Side-chain edits in an antibody Fv designed against stage III sporulation protein AB

The target was stage III sporulation protein AB from Bacillota.

Target sequence: MLRVAGACLILSASSLLGVQKSRQFTKRIEQLQELQRIVLLIQGEILYKNAALPEALRSSAGKVKVPFDSFLRQTAGRADAFDGVRFSDLFETEIKEQLKGTALTKEDKEEFARFGESLGYLDVEMQKNAMKLYLKELEQKIEYLQKEIPQKRKLYQSLGVMGGIFLLILLWQ

Starting Fv, numbered sequentially along each chain: VH: QVQLQQWGAGLLKPSETLSLTCAVYGGSLRGAYLSWIRQPPGKGLEWIGEISHKGKTNYNPSLKSRVTMSVDTSKNQFSLKVSSVTAADTAVYFCAREIQFDPAGLVWGKGTTVTVSS VL: QSVLTQPPSASGTPGQRVSISCSGSSSNIGFGFVWWYQQLPGTAPKLLIFGNSKRPSGVPDRFSGSKSGTSASLAISGLRSEDEADYYCAAWDRSDKITVFGTGTKVTVL

This is the structural model for those sequences.
Amino acid sequence: MLRVAGACLILSASSLLGVQKSRQFTKRIEQLQELQRIVLLIQGEILYKNAALPEALRSSAGKVKVPFDSFLRQTAGRADAFDGVRFSDLFETEIKEQLKGTALTKEDKEEFARFGESLGYLDVEMQKNAMKLYLKELEQKIEYLQKEIPQKRKLYQSLGVMGGIFLLILLWQ
Amino acid sequence: QVQLQQWGAGLLKPSETLSLTCAVYGGSLRGAYLSWIRQPPGKGLEWIGEISHKGKTNYNPSLKSRVTMSVDTSKNQFSLKVSSVTAADTAVYFCAREIQFDPAGLVWGKGTTVTVSS
Amino acid sequence: QSVLTQPPSASGTPGQRVSISCSGSSSNIGFGFVWWYQQLPGTAPKLLIFGNSKRPSGVPDRFSGSKSGTSASLAISGLRSEDEADYYCAAWDRSDKITVFGTGTKVTVL
Repeated sequence: MLRVAGACLILSASSLLGVQKSRQFTKRIEQLQELQRIVLLIQGEILYKNAALPEALRSSAGKVKVPFDSFLRQTAGRADAFDGVRFSDLFETEIKEQLKGTALTKEDKEEFARFGESLGYLDVEMQKNAMKLYLKELEQKIEYLQKEIPQKRKLYQSLGVMGGIFLLILLWQ
Repeated sequence: QVQLQQWGAGLLKPSETLSLTCAVYGGSLRGAYLSWIRQPPGKGLEWIGEISHKGKTNYNPSLKSRVTMSVDTSKNQFSLKVSSVTAADTAVYFCAREIQFDPAGLVWGKGTTVTVSS
Repeated sequence: QSVLTQPPSASGTPGQRVSISCSGSSSNIGFGFVWWYQQLPGTAPKLLIFGNSKRPSGVPDRFSGSKSGTSASLAISGLRSEDEADYYCAAWDRSDKITVFGTGTKVTVL
């Protein structure tokens, strides 16, 4: 009875880990889509409303989900302060602090940091070109990942169940 | 139109301290990054370091132990000190200014020739 | 300690096109923008190209810049004798938090 109860717990925990990995893949796609929203909102503020960059970041923060809202608000506050830190450095620091709990990969965050460097110049054409390029890169990544959703979901769920079964076989002895 | 004027001792003996000053005219130091770049005779440009208008510094790691920069916002000036100079520190030293968010990059001073006698 | 690599020299006859490469890394050219400076003999460097490819006012359109991956290129079309100078690329390095310069290219007009 205790061995059967232990086996059920191991299999359940392993299967739940597989399901959680599958959900993180989907959450990553949603969060990449939120990055798309951020860029489009900033574009509207800068190109059509002629907002300064800190104002554009702060205005966009009210229209996006946690934790991206705090990222934009903190970045805007530091940019307004003229605290002697280069914008690329403060942008990257806020990515690391505010977005650490997201499903975004290290590569996703590095691409966003590169966009932040480009955004930190007050040349409208440079900002426009950076937004266009990053939006295109995000769209291509999202399309690729969306085609993989069914396969990745099945793979992680199956690996969780199979891994749990394998561990039970090893430990039953 | 922003202009940079620089001055300091041009002839030094080994082990002395190099000291150069740069004044910024026609612009504020607010939002500025203020740098020193040197060019040994017949060689390329070497970035020495930068200082922000609030005193935050970034130095070239190869020179960091000998370099000190300072800024005086009341005089619109910034300075470079390089301790324990040798003949390898003989170069033309340029001050330069860059504004946060301005894509135009560095605006350069005219340069000061510094010679360290052997 | 990061440095951007350029060929030490390039040459051409008047009217030719000359290209200068600038090779960096993912922490500088691959991350952000490239600047190009022209240094005439005995003078301070002068801005030639910013934002990878943009020319400031007063720079002739025969100067062009481009960037791909971790490399950048400056092209001089219609080479003239007054273009004989040293050319430096520059970029911000996010890892070392310094400005890095290229090794420099001397352009000679034959």

All structures and binding outcomes described here were predicted by computation, and none was measured.

Round 1 tested VH Phe101Leu in CDR-H3, which scored below the starting design. The phenylalanine had rested against target Phe87, Gly120 and Leu122, with a main-chain hydrogen bond to Leu122. The leucine variant could not be placed reliably on the target, so its contacts were unknown. A smaller aliphatic group may have filled this hydrophobic site less well than the ring. Phe101 was retained.

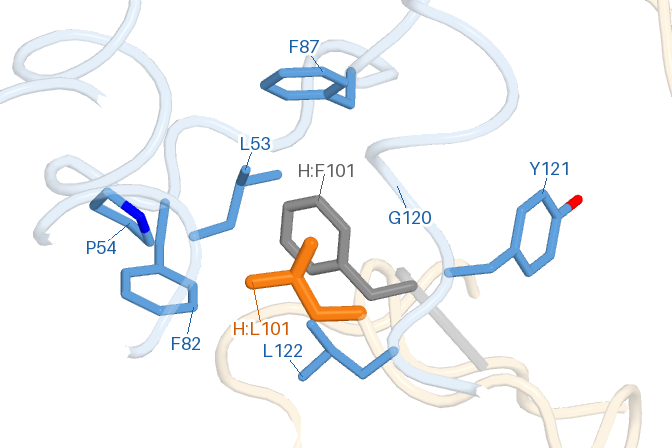
VH Phe101Leu, with the old side chain in gray, the new one in orange and target residues, including Phe87, Gly120 and Leu122, in blue. These views use one predicted model apiece and draw its polar contacts as dashes; the text goes by what most predictions agree on, which may be fewer bonds.

In round 2, VH Ser52Val in CDR-H2 was predicted to improve binding. Serine had touched target Gly84, whereas valine reached both Gly84 and Phe82. Nearby, VH Tyr33 gained contact with Phe82 and lost its hydrogen bond to the backbone of target Arg86, while VH His53 parted from Phe82. The methyl groups of valine probably suited the aromatic ring and exposed glycine of this target loop better than a hydroxyl did. This variant became the running best.

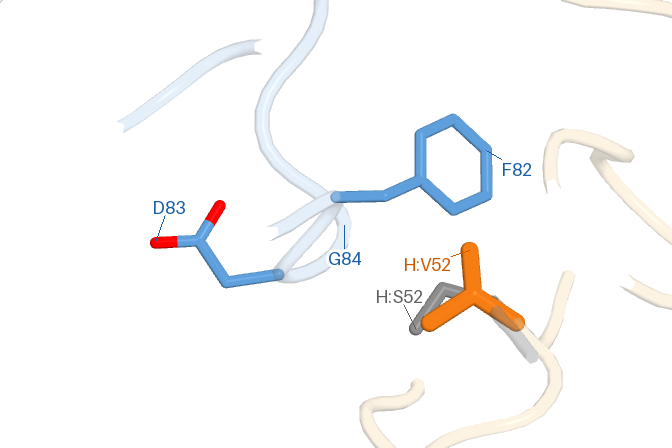
VH Ser52Val beside target Phe82, Asp83 and Gly84, with the earlier binder superimposed on the new pose.

Round 3 introduced VH Phe101Ile, and the design ranked far lower than the running best. In that design the ring lay against target Leu53, Pro54, Phe87 and Gly120. Isoleucine, like leucine, yielded no dependable model of the complex. Together the two edits suggested that hydrophobicity alone was insufficient and that the site favored a large, flat ring. The edit was discarded.

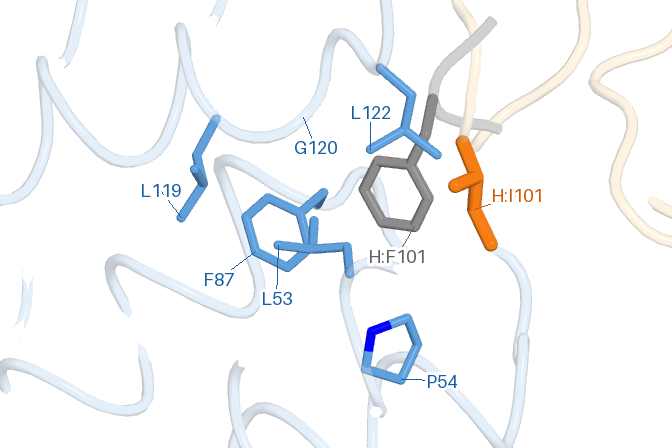
VH Phe101Ile among target Leu53, Pro54, Phe87 and Gly120.

VH Tyr33Leu, in CDR-H1, followed in round 4 and was predicted to impair binding. Tyrosine had spanned target Phe82, Gly84 and Arg86 and formed a hydrogen bond to the Val85 backbone. Leucine kept only the Arg86 contact, and VH Val52 lost touch with Phe82. VH Gln100 picked up a hydrogen bond to the Val85 backbone, which apparently did not offset the reduced coverage of the loop. Tyrosine stayed.

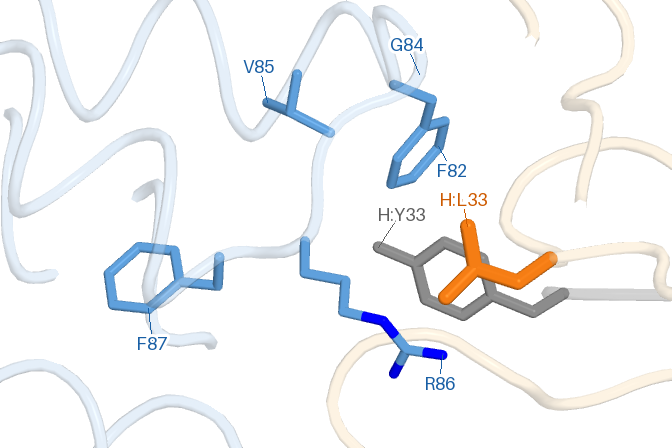
VH Tyr33Leu with target Phe82, Gly84, Val85 and Arg86.

Round 5 made the framework edit VL Phe50Arg, which scored below the running best. Both side chains lay against target Asp123, and arginine added a salt bridge to it. Elsewhere, some contacts formed, but VH Tyr33, VH Phe101 and VL Phe33 separated from target Phe82, Gly120 and Leu122, respectively. The ion pair may have been worth less than the lost packing and the cost of desolvating its charges. The edit was not kept.

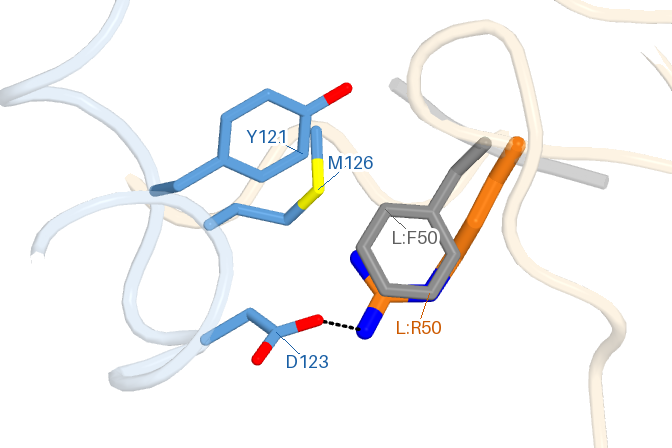
VL Phe50Arg near target Tyr121, Asp123 and Met126.

With VH Gly31Asn in CDR-H1, the design in round 6 ranked higher. Glycine and asparagine both merely grazed target Phe82, so direct contacts did not explain the gain. VH Pro103 came against target Asp123, and VH Lys56 shifted from target Asp83 to Gly84, which could reflect a small adjustment in how the binder sat. Asn31 was carried forward with Val52.

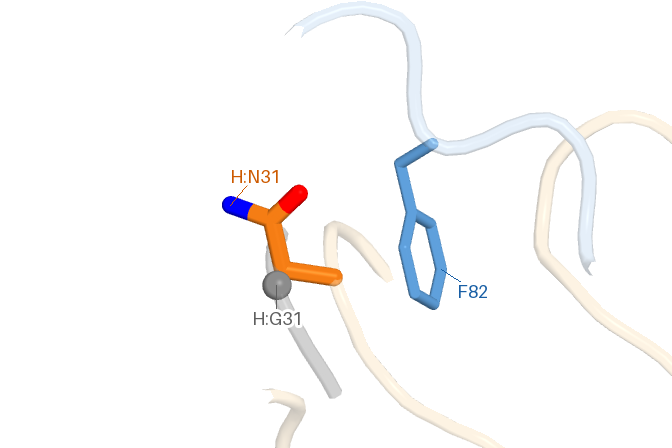
VH Gly31Asn and target Phe82.

In round 7, the adjacent edit VH Ala32His scored far below the running best. Neither side chain had more than marginal contact with target Phe82. The differences appeared in another patch, where VH Pro103 exchanged target Leu122 and Asp123 for Tyr121, and VL Phe33 exchanged target Leu122 for Met126. The bulkier residue may have disturbed the binder's own loop packing, although the contacts did not establish this. Alanine was retained.

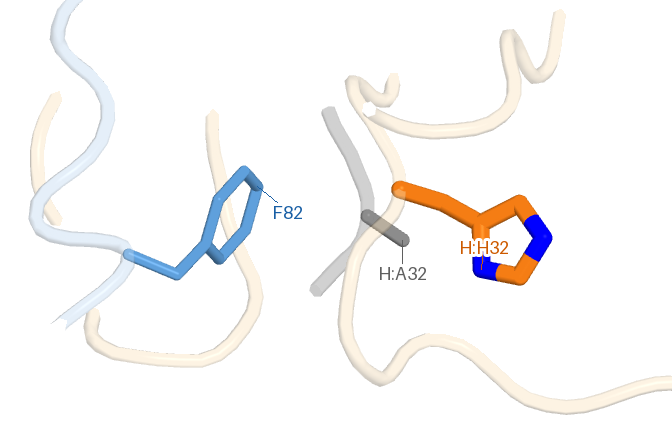
VH Ala32His and target Phe82.

Round 8 tested VL Trp92Arg in CDR-L3, an edit predicted to improve binding. Tryptophan had lain against target Arg86. Arginine preserved that contact and also reached target Tyr121, while the salt bridge from VL Lys97 to target Asp89 was lost. Two nearby positive charges would ordinarily repel, but Arg86 was paired with VH Glu50 and VH Glu98. These acids plausibly eased the repulsion and let the long side chain add useful packing. VL Arg92 joined the running best.

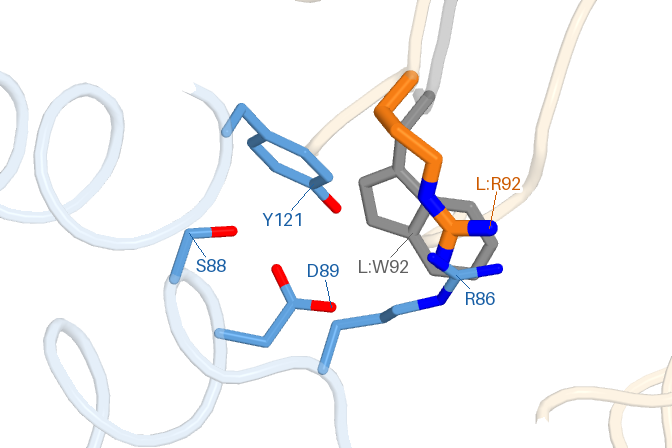
VL Trp92Arg with target Arg86, Asp89 and Tyr121.

VL Lys54Tyr in CDR-L2, the edit of round 9, ranked lower. Lysine had formed salt bridges with target Asp123 and Glu125 and leaned on Met126. Tyrosine touched Leu122 and Met126 but could not replace the ion pairs, and VH Tyr33 lost its hydrogen bond to target Val85. This acidic stretch of the target appeared to prefer a positive partner at this position over extra aromatic surface. Lysine was kept.

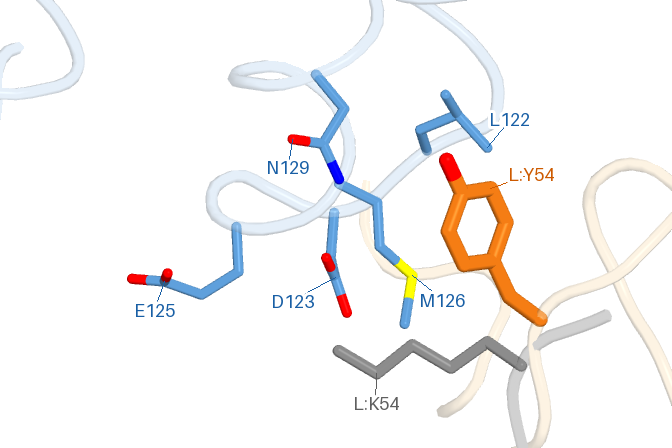
VL Lys54Tyr facing target Leu122, Asp123, Glu125 and Met126.

Round 10 repeated VH Tyr33Leu, now alongside VH Asn31 and VL Arg92, and the variant scored below the running best. Leucine again held only target Arg86, giving up the Phe82 contact and the hydrogen bond to Val85. VH Gln100 gained packing and a backbone hydrogen bond with target Phe87, seemingly too little to compensate. A loss in both backgrounds pointed to a local preference for tyrosine over leucine, and the edit was dropped.

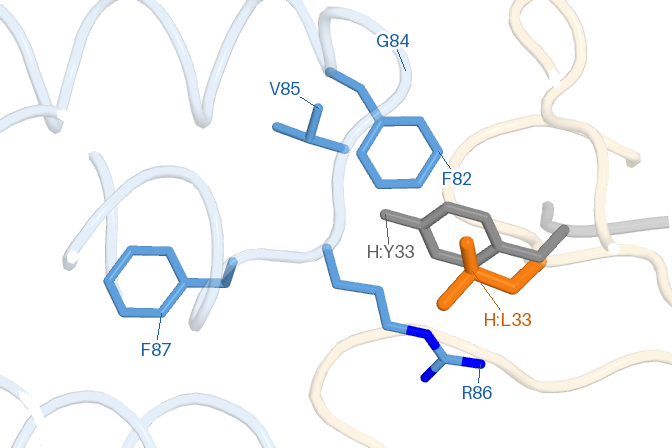
VH Tyr33Leu beside target Phe82, Val85, Arg86 and Phe87.

In round 11, VH Tyr33Phe left the ranking essentially unchanged. Removing the hydroxyl eliminated the hydrogen bond to target Val85, but the ring still covered Phe82 and Arg86 and also touched Gly84. Set against the leucine results, this implied that the aromatic ring mattered more than the hydrogen bond. The running best kept its tyrosine.

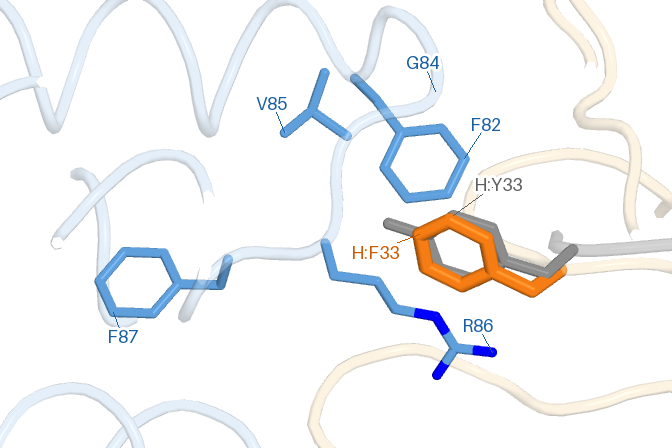
VH Tyr33Phe with target Phe82, Gly84, Val85 and Arg86.

Round 12 examined VH Glu98Asp in CDR-H3, which scored about level with the running best. Aspartate, though shorter by a methylene group, maintained the salt bridge to target Arg86. The flexible arginine could presumably meet a carboxylate at either distance. Glutamate remained in place.

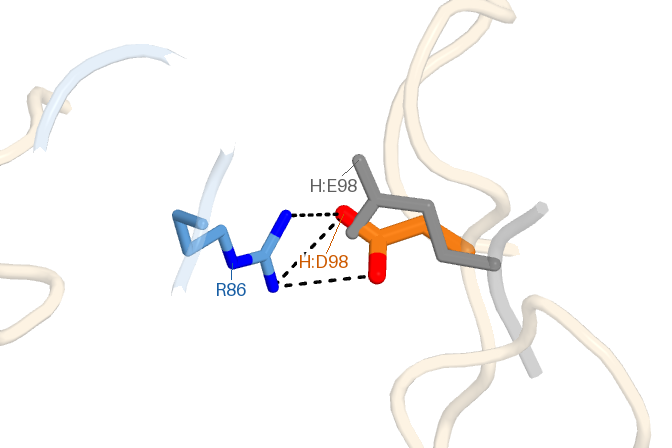
VH Glu98Asp and target Arg86.

VH Ala32Tyr in CDR-H1 was tried in round 13 and was predicted to impair binding severely. Like alanine, tyrosine only brushed target Phe82. VH Phe101, however, lost target Leu53 and Pro54 while gaining Tyr121, and VH Pro103 lost target Leu122. Histidine and tyrosine had thus both altered CDR-H3 contacts, suggesting that position 32 had little room for a ring. The edit was rejected.

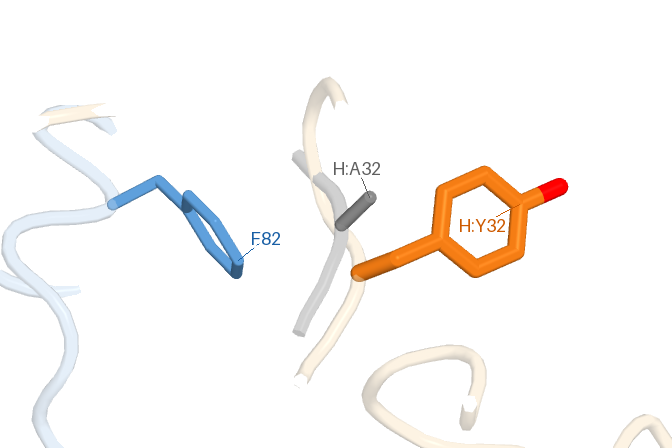
VH Ala32Tyr and target Phe82.

Round 14 introduced VL Arg92Asp in CDR-L3, and the design ranked far lower. Aspartate formed a hydrogen bond with target Tyr121 but lacked the arginine's packing against Arg86 and Tyr121. VL Arg94 also lost its salt bridge to target Glu110, although VL Lys97 regained one to target Asp89. Removing the like-charge pairing was therefore no net advantage. Aspartate was probably too short to cover Arg86 as tryptophan and arginine had, and it may have added surplus negative charge near the VH glutamates. Arginine was retained.

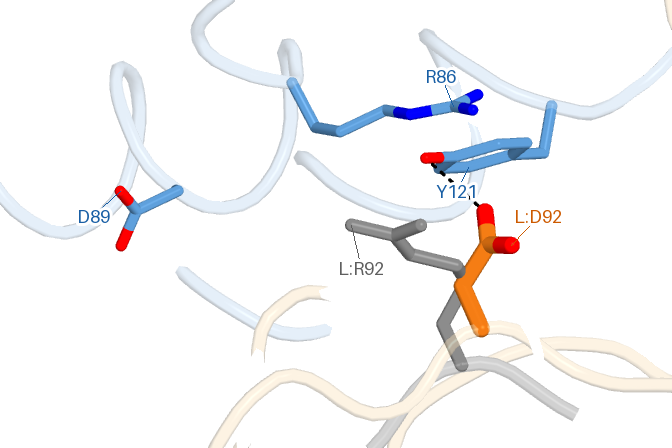
VL Arg92Asp near target Arg86, Asp89 and Tyr121.

The best design overall was that of round 8, carrying VH Ser52Val + VH Gly31Asn + VL Trp92Arg. It ranked far higher than the starting design, and its interface was predicted with confidence.

Final sequence: VH: QVQLQQWGAGLLKPSETLSLTCAVYGGSLRNAYLSWIRQPPGKGLEWIGEIVHKGKTNYNPSLKSRVTMSVDTSKNQFSLKVSSVTAADTAVYFCAREIQFDPAGLVWGKGTTVTVSS VL: QSVLTQPPSASGTPGQRVSISCSGSSSNIGFGFVWWYQQLPGTAPKLLIFGNSKRPSGVPDRFSGSKSGTSASLAISGLRSEDEADYYCAARDRSDKITVFGTGTKVTVL

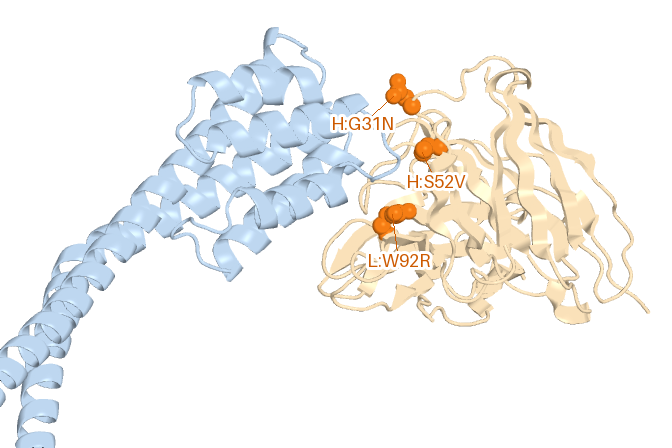
The final complex, with the target in pale blue, the binder in pale orange and the side chains that differ from the start as orange spheres.

The predictions favored a binder that covered the target loop from Phe82 to Arg86 with nonpolar side chains: an aromatic ring at VH 33, with or without a hydroxyl, and valine over serine at VH 52. They favored phenylalanine at VH 101 for the site formed by target Leu53, Pro54, Phe87 and Gly120. Target Arg86 was best served by acids at VH 50 and VH 98, the latter either glutamate or aspartate, together with an arginine at VL 92 that extended to target Tyr121. Lysine at VL 54 suited target Asp123 and Glu125, and asparagine was preferred to glycine at VH 31 for reasons that remained unclear. VH Pro103 and VL Phe31, Phe33 and Trp35 covered the target from Ala113 to Asp123, and VL Arg94 paired with target Glu92 and Glu110, but these positions, like VH 50, were not varied.

The predictions disfavored aliphatic replacements for the rings at VH 33 and VH 101, bulky rings at VH 32, tyrosine at VL 54 and a short acid at VL 92. They also disfavored arginine at VL 50, where a new salt bridge came with lost aromatic packing elsewhere.